# Designing a minibinder against hydroxymethylglutaryl-CoA lyase

The target was hydroxymethylglutaryl-CoA lyase from Rhizoctonia solani.

Target sequence: MNRLPDVRYPVLVPNMKGLDTLLDLLATTKLEPTAQPLTNEIAVFTAASDGFNKANTNATVKESLQRLAPVVQKALENNLRVRGYVSTVITCPYDGTTEPQRVREVTKELIQMGCYEVSLGDTVGTGTPESMKRMLNEVVKDTKVELLAAHVGFGGVGQLGI

Starting binder sequence: SDERREEYLQTLRENIERAKELVARIEAGDEEARRELDELSDETFEIYLQAAVEFPDQPSLAEFSQLQYQFLVLSDPYYQ

Computed backbone of the complex, before any changes:
């Protein structure tokens, strides 16, 4: 009858080195019975635009997804579920307006590589109900709405849990 | 304790400020600043994980994640 708290806030993992560091820590924490469980979930992130990904990860969208796929695979093999975050879903500060078809493709790829949910973020905050609806209508052509979440703003990373 | 939690937050904020200084040096052509930023990035991620282990409540994790993401935004754009 032990009711341990579920830790559901994902740990932000930027790359394979970050994942390996987390896995080592989780293995060590199991040996310290007074420590609370950290998490069974990670978050990975990419932008929907090449300009934003180059500014944040020195990679195109395609290269970013290629780098994330093995990270997601390894997390799943280690019993971590993965949430994907997509930034710049409406506007990119470098590339301008983001085409909804691009967001659809990135979201589909994250789900296919094994993310259980994708959070869509209007990084610049220029979205309107109309532009958000247009983007979402495109995304749901490939991805069930139940697998989608939304977040707003760039500097509000702690709000990614929407 | 709240004092330890604030120490983690302060360290993450200080590392963000150090990253800004290193980025400026990288932009000025200082190749050693790139190595220093890589080392700071590894250190900052370990601090973030340790903070998450010690303070696993959702408000604390949200704050640590916000600062870690700010660090990553600063540190990654200049790999060209």
């Amino acid at each position: 009858m032990n009711r341990l708290p579920d830790v559901r806030y994902p740990v932000l993992v930027p790359n394979m080195k970050g994942l390996d560091t987390l896995l080592d820590l989780l293995a060590t924490t199991k040996l310290e019975p007074t420590a609370q469980p950290l998490t069974n979930e990670i978050a990975v992130f990419t932008a929907a635009s090449d300009g934003f990904n180059k500014a944040n990860t020195n990679a195109t969208v395609k290269e970013s997804l290629q780098r994330l796929a093995p990270v997601v695979q390894k997390a799943l093999e280690n019993n971590l579920r993965v949430r994907g975050y997509v930034s710049t879903v409406i506007t990119c500060p470098y590339d301008g307006t983001t085409e909804p078809q691009r967001v659809r493709e990135v979201t589909k790829e994250l789900i296919q590589m094994g993310c259980y949910e994708v959070s869509l973020g209007d990084t610049v905050g220029t979205g309107t109900p109309e532009s958000m609806k247009r983007m979402l209508n495109e995304v749901v052509k490939d991805t069930k709405v139940e697998l989608l979440a939304a977040h707003v703003g760039f500097g509000g990373v702690g709000q990614l849990g929407i | 304790s709240d004092e330890r939690r604030e120490e983690y937050l302060q360290t993450l904020r200080e590392n963000i400020e150090r990253a800004k200084e290193l980025v400026a040096r990288i932009e000025a052509g200082d190749e050693e600043a790139r190595r220093e930023l890589d080392e700071l990035s590894d250190e900052t991620f370990e601090i973030y994980l340790q903070a998450a282990v010690e303070f696993p409540d959702q408000p604390s994790l949200a704050e640590f994640s916000q600062l870690q993401y700010q660090f990553l935004v600063l540190s990654d754009p200049y790999y060209q």

All structures and outcomes described here were predicted by computation, with effects judged at the binding interface rather than measured.

## Design 1: Asp42Asn/Leu49Met/Ser65Asn/Leu72Thr

In the starting binder, Asp42 formed a salt bridge with target Lys17, and Leu49 packed against target Thr21, Leu22 and Leu25. Ser65 met target Tyr9, while Leu72 covered target Leu12, Pro14 and Phe45. The calculation disfavored the four mutations, and the start remained the running best. No reliable pose emerged. Losing a charge pair and shortening a hydrophobic side chain were plausible costs, but neither was isolated.

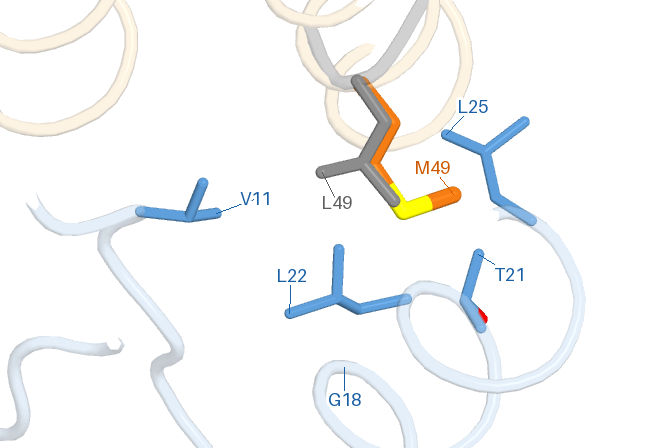
Leu49Met, overlaid on the earlier pose, is shown near target Thr21, Leu22 and Leu25, with the old side chain gray, the new one orange and target residues blue. Only one of the repeated predictions is pictured each time, with dashes for its possible hydrogen bonds; the text counts only contacts that most of the models share.

## Design 2: Tyr48Trp

Binder Tyr48 lay against target Val11 and hydrogen-bonded to the backbone of target Leu12. Its replacement was predicted to be damaging and was dropped. The binder could not be placed with confidence. Tryptophan is bulkier and lacks the hydroxyl, so it probably could not reproduce tyrosine's fit against this loop.

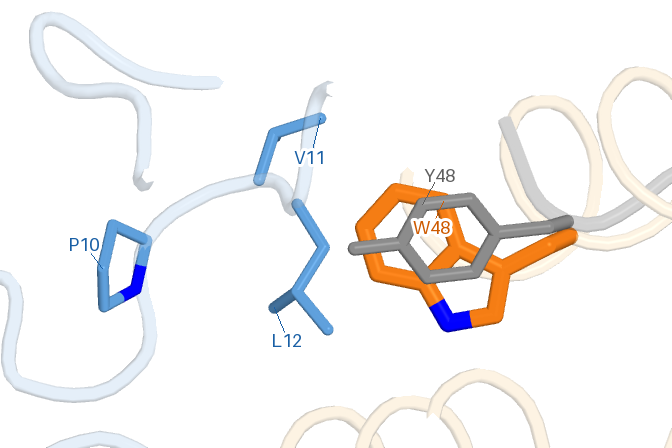
Tyr48Trp is shown beside target Pro10, Val11 and Leu12.

## Design 3: Ser65Pro/Gln66Phe/Tyr69Ala

Binder Ser65 contacted target Tyr9, Gln66 grazed target Gly155, and Tyr69 rested on target Leu12, Phe45 and Phe154. This combination was disfavored and set aside. Its pose was uncertain. Proline may have disrupted the binder's third helix, and alanine removed a broad aromatic surface.

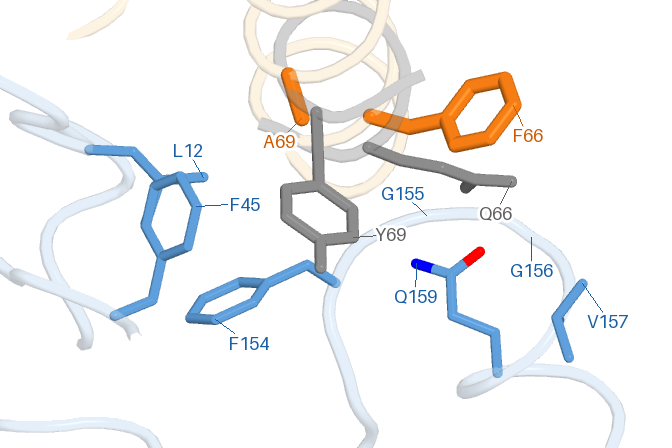
Tyr69Ala and Gln66Phe appear with target Leu12, Phe45, Phe154 and Gly155.

## Design 4: Gln58Met/Leu61Glu/Ala62Val/Pro77Tyr

Binder Leu61 and Ala62 packed on target Tyr9, which Gln58 only brushed, and Pro77 met target Ala55 and Asn56. The mutations were predicted to be damaging, leaving the running best unchanged. Again there was no dependable pose. A charged glutamate may have been a poor partner for the Tyr9 ring, although any of the four could have contributed.

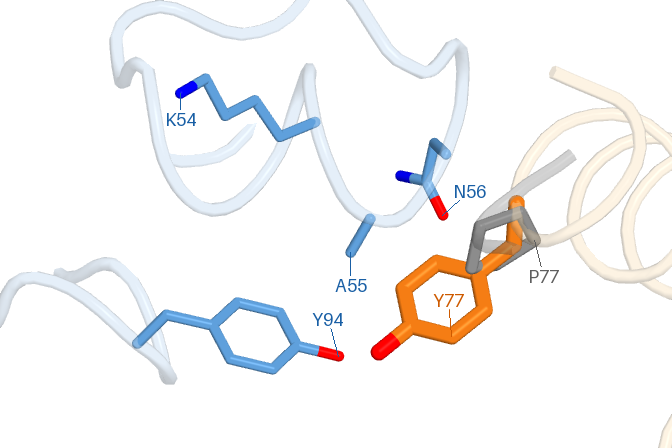
Pro77Tyr, overlaid on the earlier pose, is shown near target Lys54, Ala55 and Asn56.

## Design 5: Asp76Met

Binder Asp76 made only glancing contact with target Asn56. The calculation strongly favored methionine, and this design became the running best.

Met76 packed against target Pro14, Phe45 and Thr57. The pose shifted, bringing binder Tyr48 onto target Leu12 and binder Val73 onto target Asn56, while binder Tyr69 left target Phe154. A long, flexible, nonpolar side chain probably filled a largely hydrophobic patch that the short, charged aspartate could not use.

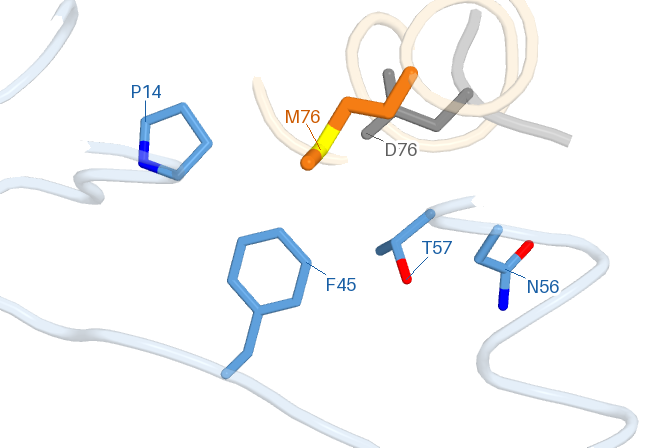
Asp76Met is shown with target Pro14, Phe45, Asn56 and Thr57.

## Design 6: Val53Asp/Pro77Ala/Tyr79Lys

Binder Val53 contacted target Leu25 and Leu38, Pro77 sat on target Asn56, and Tyr79 skimmed target Asn15. The set was predicted to be highly damaging and was discarded. Asp53 kept only Leu38, Ala77 made faint contacts along target residues 55 to 58, and Lys79 just reached target Asn58. A carboxylate beside a leucine was one likely cost, and looser packing at position 77 another.

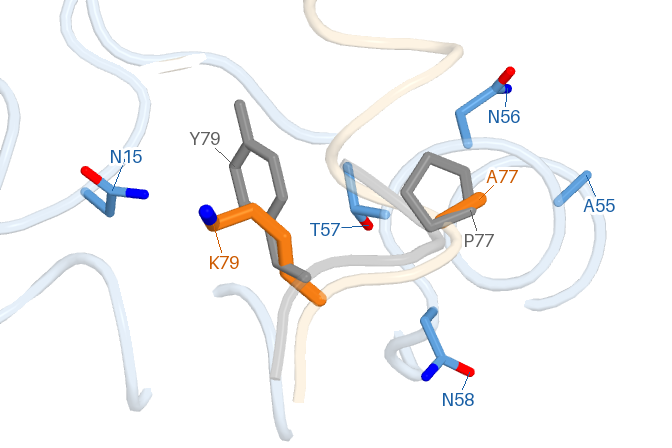
Pro77Ala and Tyr79Lys appear with target Asn15 and Ala55 through Asn58.

## Design 7: Val73Ala

Binder Val73 packed against target Asn56. Shortening it was strongly disfavored, so valine stayed. Ala73 hardly reached Asn56, and binder Tyr69 lost its contact with target Phe45. The position apparently needed enough bulk both to meet the target and to support neighboring contacts.

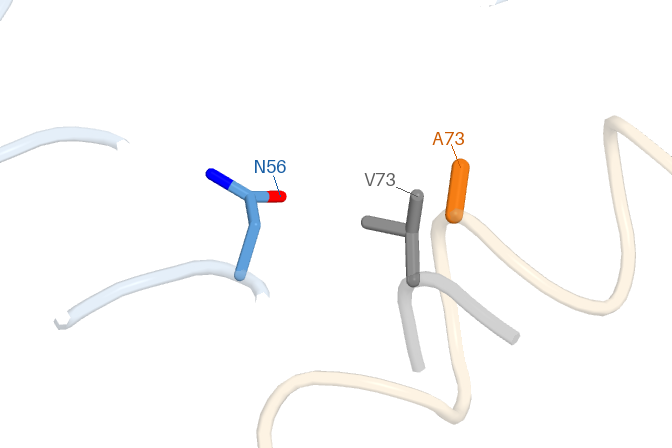
Val73Ala is shown beside target Asn56.

## Design 8: Val53Ser/Leu61Arg/Leu72Arg/Tyr79His

Binder Val53 touched target Leu25 and Leu38, Leu61 touched target Tyr9, and Leu72 touched target Leu12, Pro14 and Phe45. Tyr79 lay at the fringe, near target Asn15. The calculation strongly disfavored this design, which was not kept. No convincing pose was found, perhaps because three hydrophobic contact residues had become polar or charged at once.

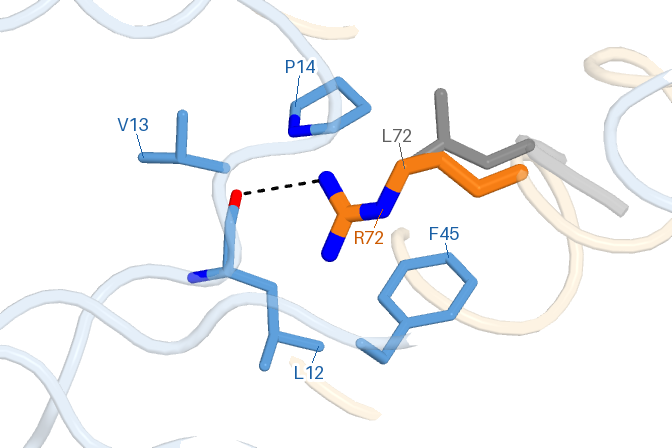
Leu72Arg is shown with target Leu12, Val13, Pro14 and Phe45.

## Design 9: Leu61Val/Ser65Gly/Gln66Asn/Pro77Tyr

In the running best, Leu61, Gln66 and Pro77 packed on target Tyr9, Gly161 and Asn56, respectively, while Ser65 brushed target Tyr9, Pro10 and Leu12. These mutations were predicted to be very damaging and went no further.

Val61 retained Tyr9, but Gly65 and Tyr77 touched the target only lightly, and Asn66 had no persistent partner. The pose moved, separating binder Tyr48 from target Leu12 and binder Val73 from target Asn56. Shorter side chains and a helix-weakening glycine may together have loosened the fit.

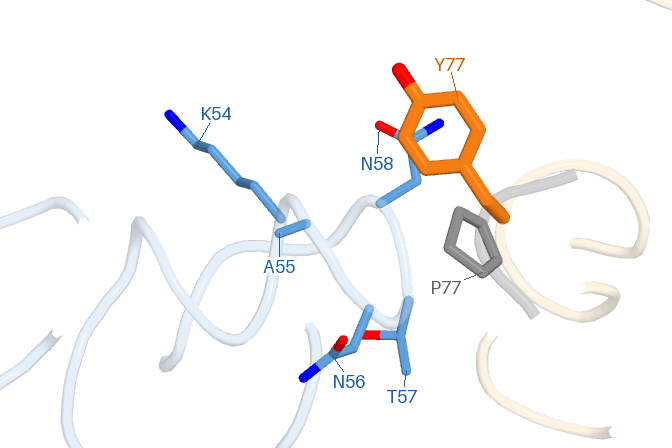
Pro77Tyr appears with target Lys54 through Asn58.

## Design 10: Phe45Val

The binder's Phe45 lay across target Pro14, Gly18 and Thr21. Valine was strongly disfavored by the calculation, and the ring was retained. Val45 merely grazed Gly18. As the pose shifted, binder Leu49, Val53 and Tyr69 lost target Leu25, Leu38 and Phe45, respectively. Glycine leaves an open space on a helix surface, and a large ring probably anchored the binder by filling it.

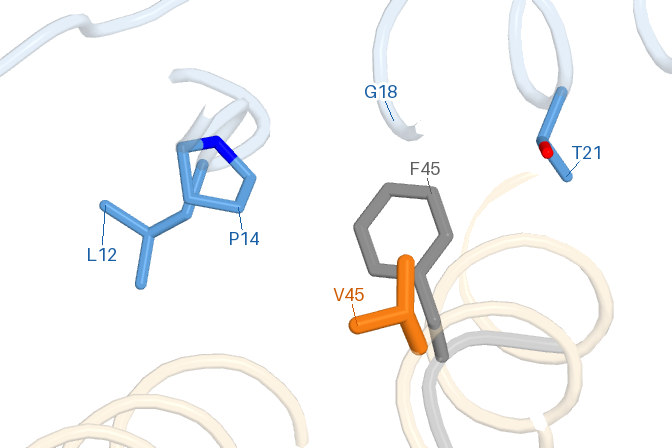
Binder Phe45Val is shown with target Leu12, Pro14, Gly18 and Thr21.

## Design 11: Leu61Met/Ala62Ile/Val73Met

Binder Leu61 and Ala62 both contacted target Tyr9, and Val73 contacted target Asn56. The three mutations were predicted to be advantageous and were carried into a new running best. Met61 and Ile62 stayed on Tyr9, while Met73 reached target Phe45 as well as Asn56. Extra nonpolar contact was a likely reason, though no single mutation could be credited.

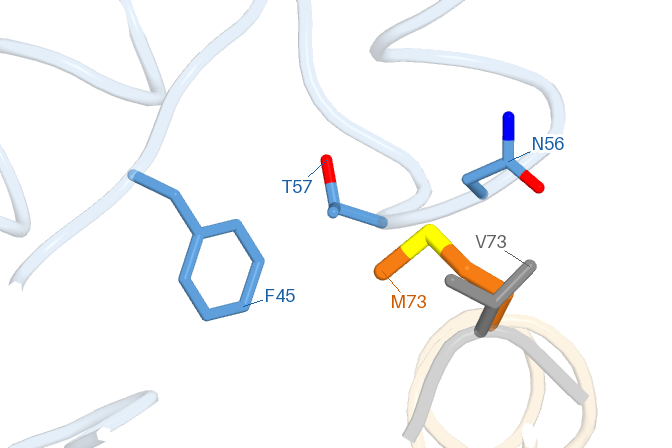
Val73Met is shown with target Phe45, Asn56 and Thr57.

## Design 12: Leu72Met

Binder Leu72 covered target Leu12, Pro14 and Phe45. Methionine was predicted to be tolerated but brought no clear gain, so leucine remained. Met72 touched the same three residues, suggesting that either hydrophobic side chain could serve.

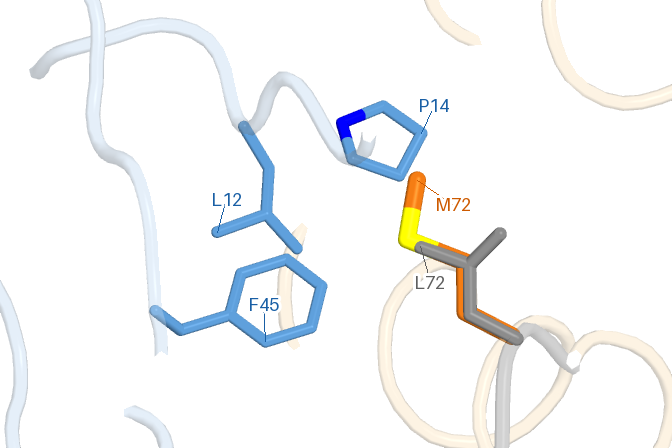
Leu72Met appears with target Leu12, Pro14 and Phe45.

## Design 13: Phe45Tyr/Val53Ala/Ser65Asn/Pro77Lys

Binder Phe45 packed on target Pro14, Gly18 and Thr21, Val53 on target Leu38, and Pro77 on target Asn56. Ser65 lightly touched target Tyr9 and Leu12. The calculation favored this combination, making it the running best.

Tyr45 preserved the ring's contacts and added a hydrogen bond to the backbone of target Leu12, while Ala53 kept Leu38. Asn65 hydrogen-bonded to the backbone of target Pro10 and packed on Leu12. Lys77 met target Thr57 and Asn58 and formed a backbone-to-backbone hydrogen bond with Asn56. Binder Gln68 gained contact with target Leu12 as binder Tyr69 and Leu72 lost it.

Satisfying exposed backbone groups in the target's loops probably helped, but the individual contributions were unresolved. Ser65Asn had also appeared in the disfavored first design, so its value could not be separated from its companions.

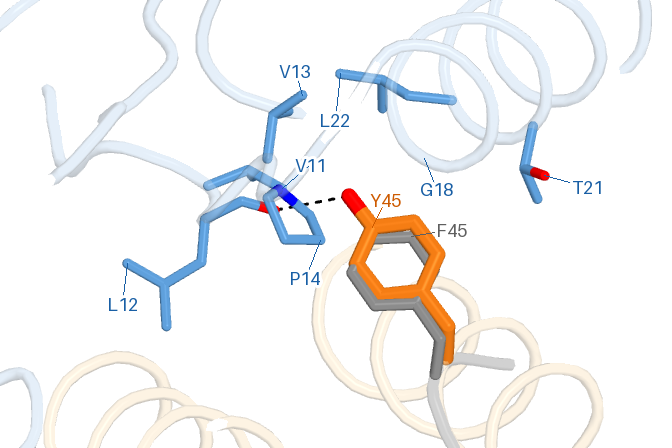
Binder Phe45Tyr is shown with target Leu12, Pro14, Gly18 and Thr21.

## Design 14: Gln68Leu

Binder Gln68 rested against target Leu12. The mutation was neutral in the calculation and was not adopted. Leu68 kept that contact, but binder Tyr48 lost its packing on Leu12, possibly offsetting any benefit from a more hydrophobic side chain.

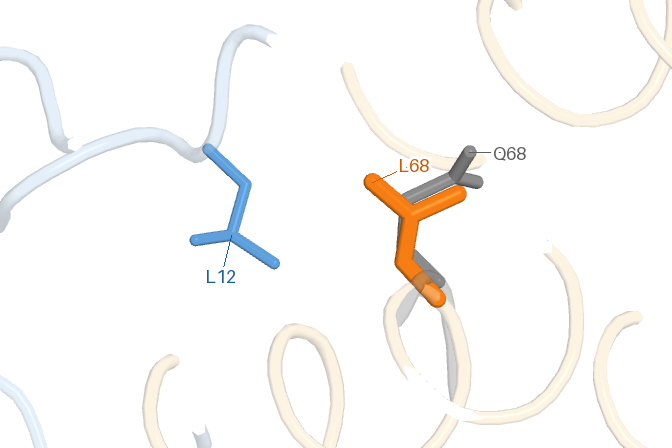
Gln68Leu is shown beside target Leu12.

## Design 15: Gln58Arg

By this stage, binder Gln58 packed on target Tyr9. Arginine was predicted to be tolerated, and the running best stood. Arg58 also lay on Tyr9, and a salt bridge appeared elsewhere between binder Asp38 and target Lys17. The contacts did not explain why this addition brought no gain.

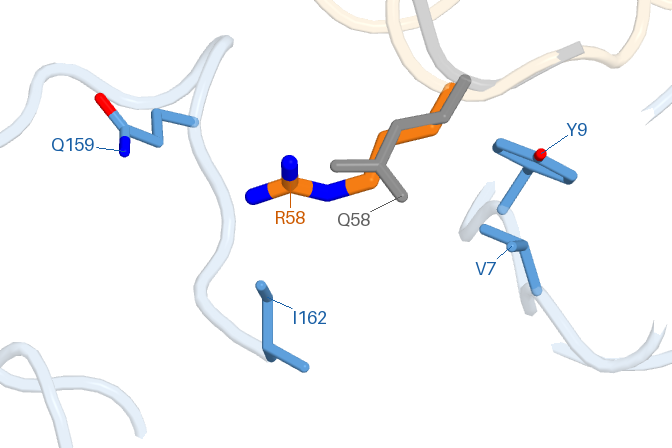
Gln58Arg appears with target Val7, Tyr9, Gln159 and Ile162.

## Design 16: Glu54Val/Ile62Leu/Leu72Met/Met73Ile

Binder Glu54 grazed target Gln36, and Ile62 packed on target Tyr9. Leu72 met target Pro14 and Phe45, and Met73 met target Phe45 and Asn56. Together the mutations were strongly disfavored, and none was retained.

Val54 contacted target Ala35, and Met72 added target Leu12. Leu62 exchanged Tyr9 for target Gln159, Ile73 exchanged Phe45 for target Phe154, and binder Lys77 traded target Asn58 for Ala55. Since Leu72Met alone had been tolerated in an earlier background, the lost contacts with Tyr9 and Phe45 were likelier causes.

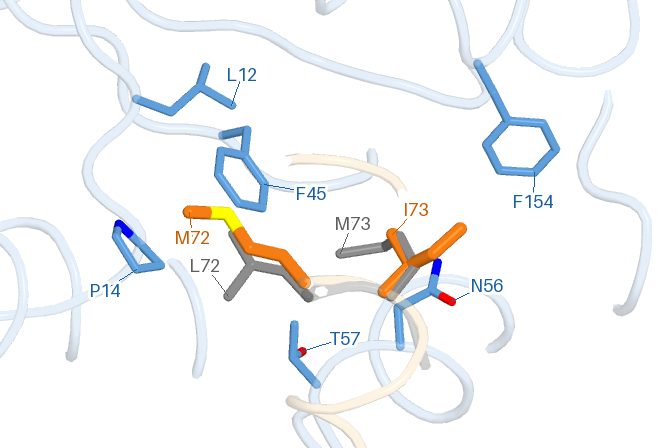
Leu72Met and Met73Ile are shown with target Leu12, Pro14, Phe45, Asn56 and Phe154.

## Design 17: Gln58Arg/Gln66Asp/Gln68Leu

Binder Gln58 and Gln68 contacted target Tyr9 and Leu12, respectively, while Gln66 had no consistent partner. The calculation found little difference, so the running best was kept. Arg58 and Leu68 preserved those contacts, Asp66 brushed target Gln159, and binder Tyr48 again lost its packing on Leu12. These positions appeared permissive.

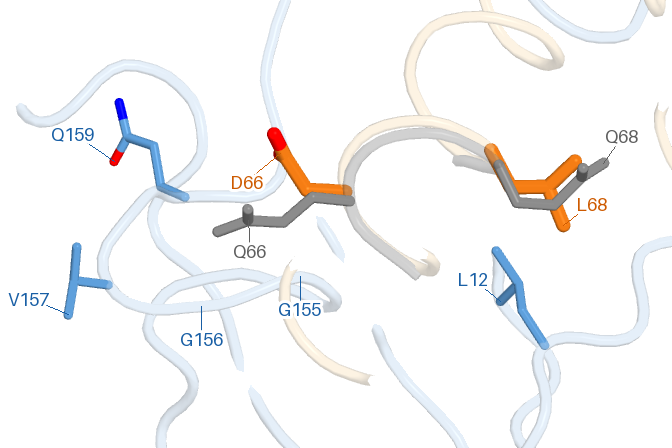
Gln66Asp and Gln68Leu appear with target Leu12, Gly155 and Gln159.

## The resulting binder

Design 13 was the overall best, strongly favored over the start and with a confidently predicted interface. It carried Phe45Tyr/Val53Ala/Leu61Met/Ala62Ile/Ser65Asn/Val73Met/Asp76Met/Pro77Lys.

Final binder sequence: SDERREEYLQTLRENIERAKELVARIEAGDEEARRELDELSDETYEIYLQAAAEFPDQPSMIEFNQLQYQFLMLSMKYYQ

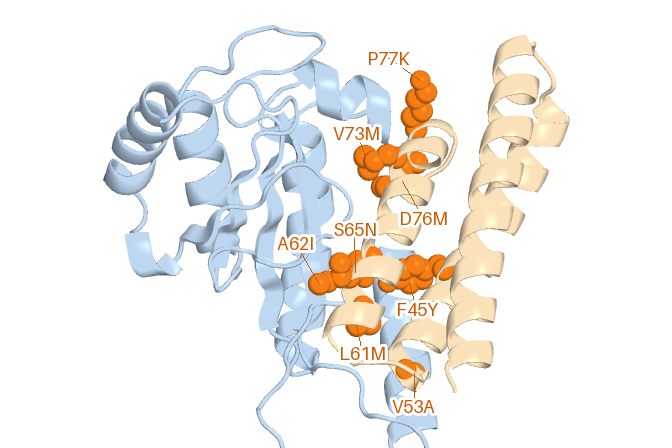
The whole final complex is shown with the target pale blue, the binder pale orange and side chains that differ from the start as orange spheres.

## What this target wants from a binder

The predictions favored hydrophobic coverage of target Pro14 and Phe45. Methionine at binder position 76 gave the clearest single gain, supported by leucine or methionine at 72, methionine at 73 and tyrosine at 69. On the binder's second helix, they favored an aromatic ring at 45 over target Gly18, and tyrosine at 48 against target Val11 and Leu12.

The best model also placed nonpolar Leu49 and Ala53 against target leucines, and Met61 and Ile62 against target Tyr9. Its polar contacts had definite partners: binder Asp42 paired with target Lys17, while Tyr45, Tyr48, Asn65 and the main chain of Lys77 hydrogen-bonded to the target's backbone. Binder positions 58, 66 and 68 tolerated some variation.

The predictions argued against shrinking binder residues 45 or 73 and against tryptophan at 48. On the less direct evidence of combined mutations, they also discouraged polar or charged residues at 53, 61 and 72, alanine at 69, and proline or glycine at 65.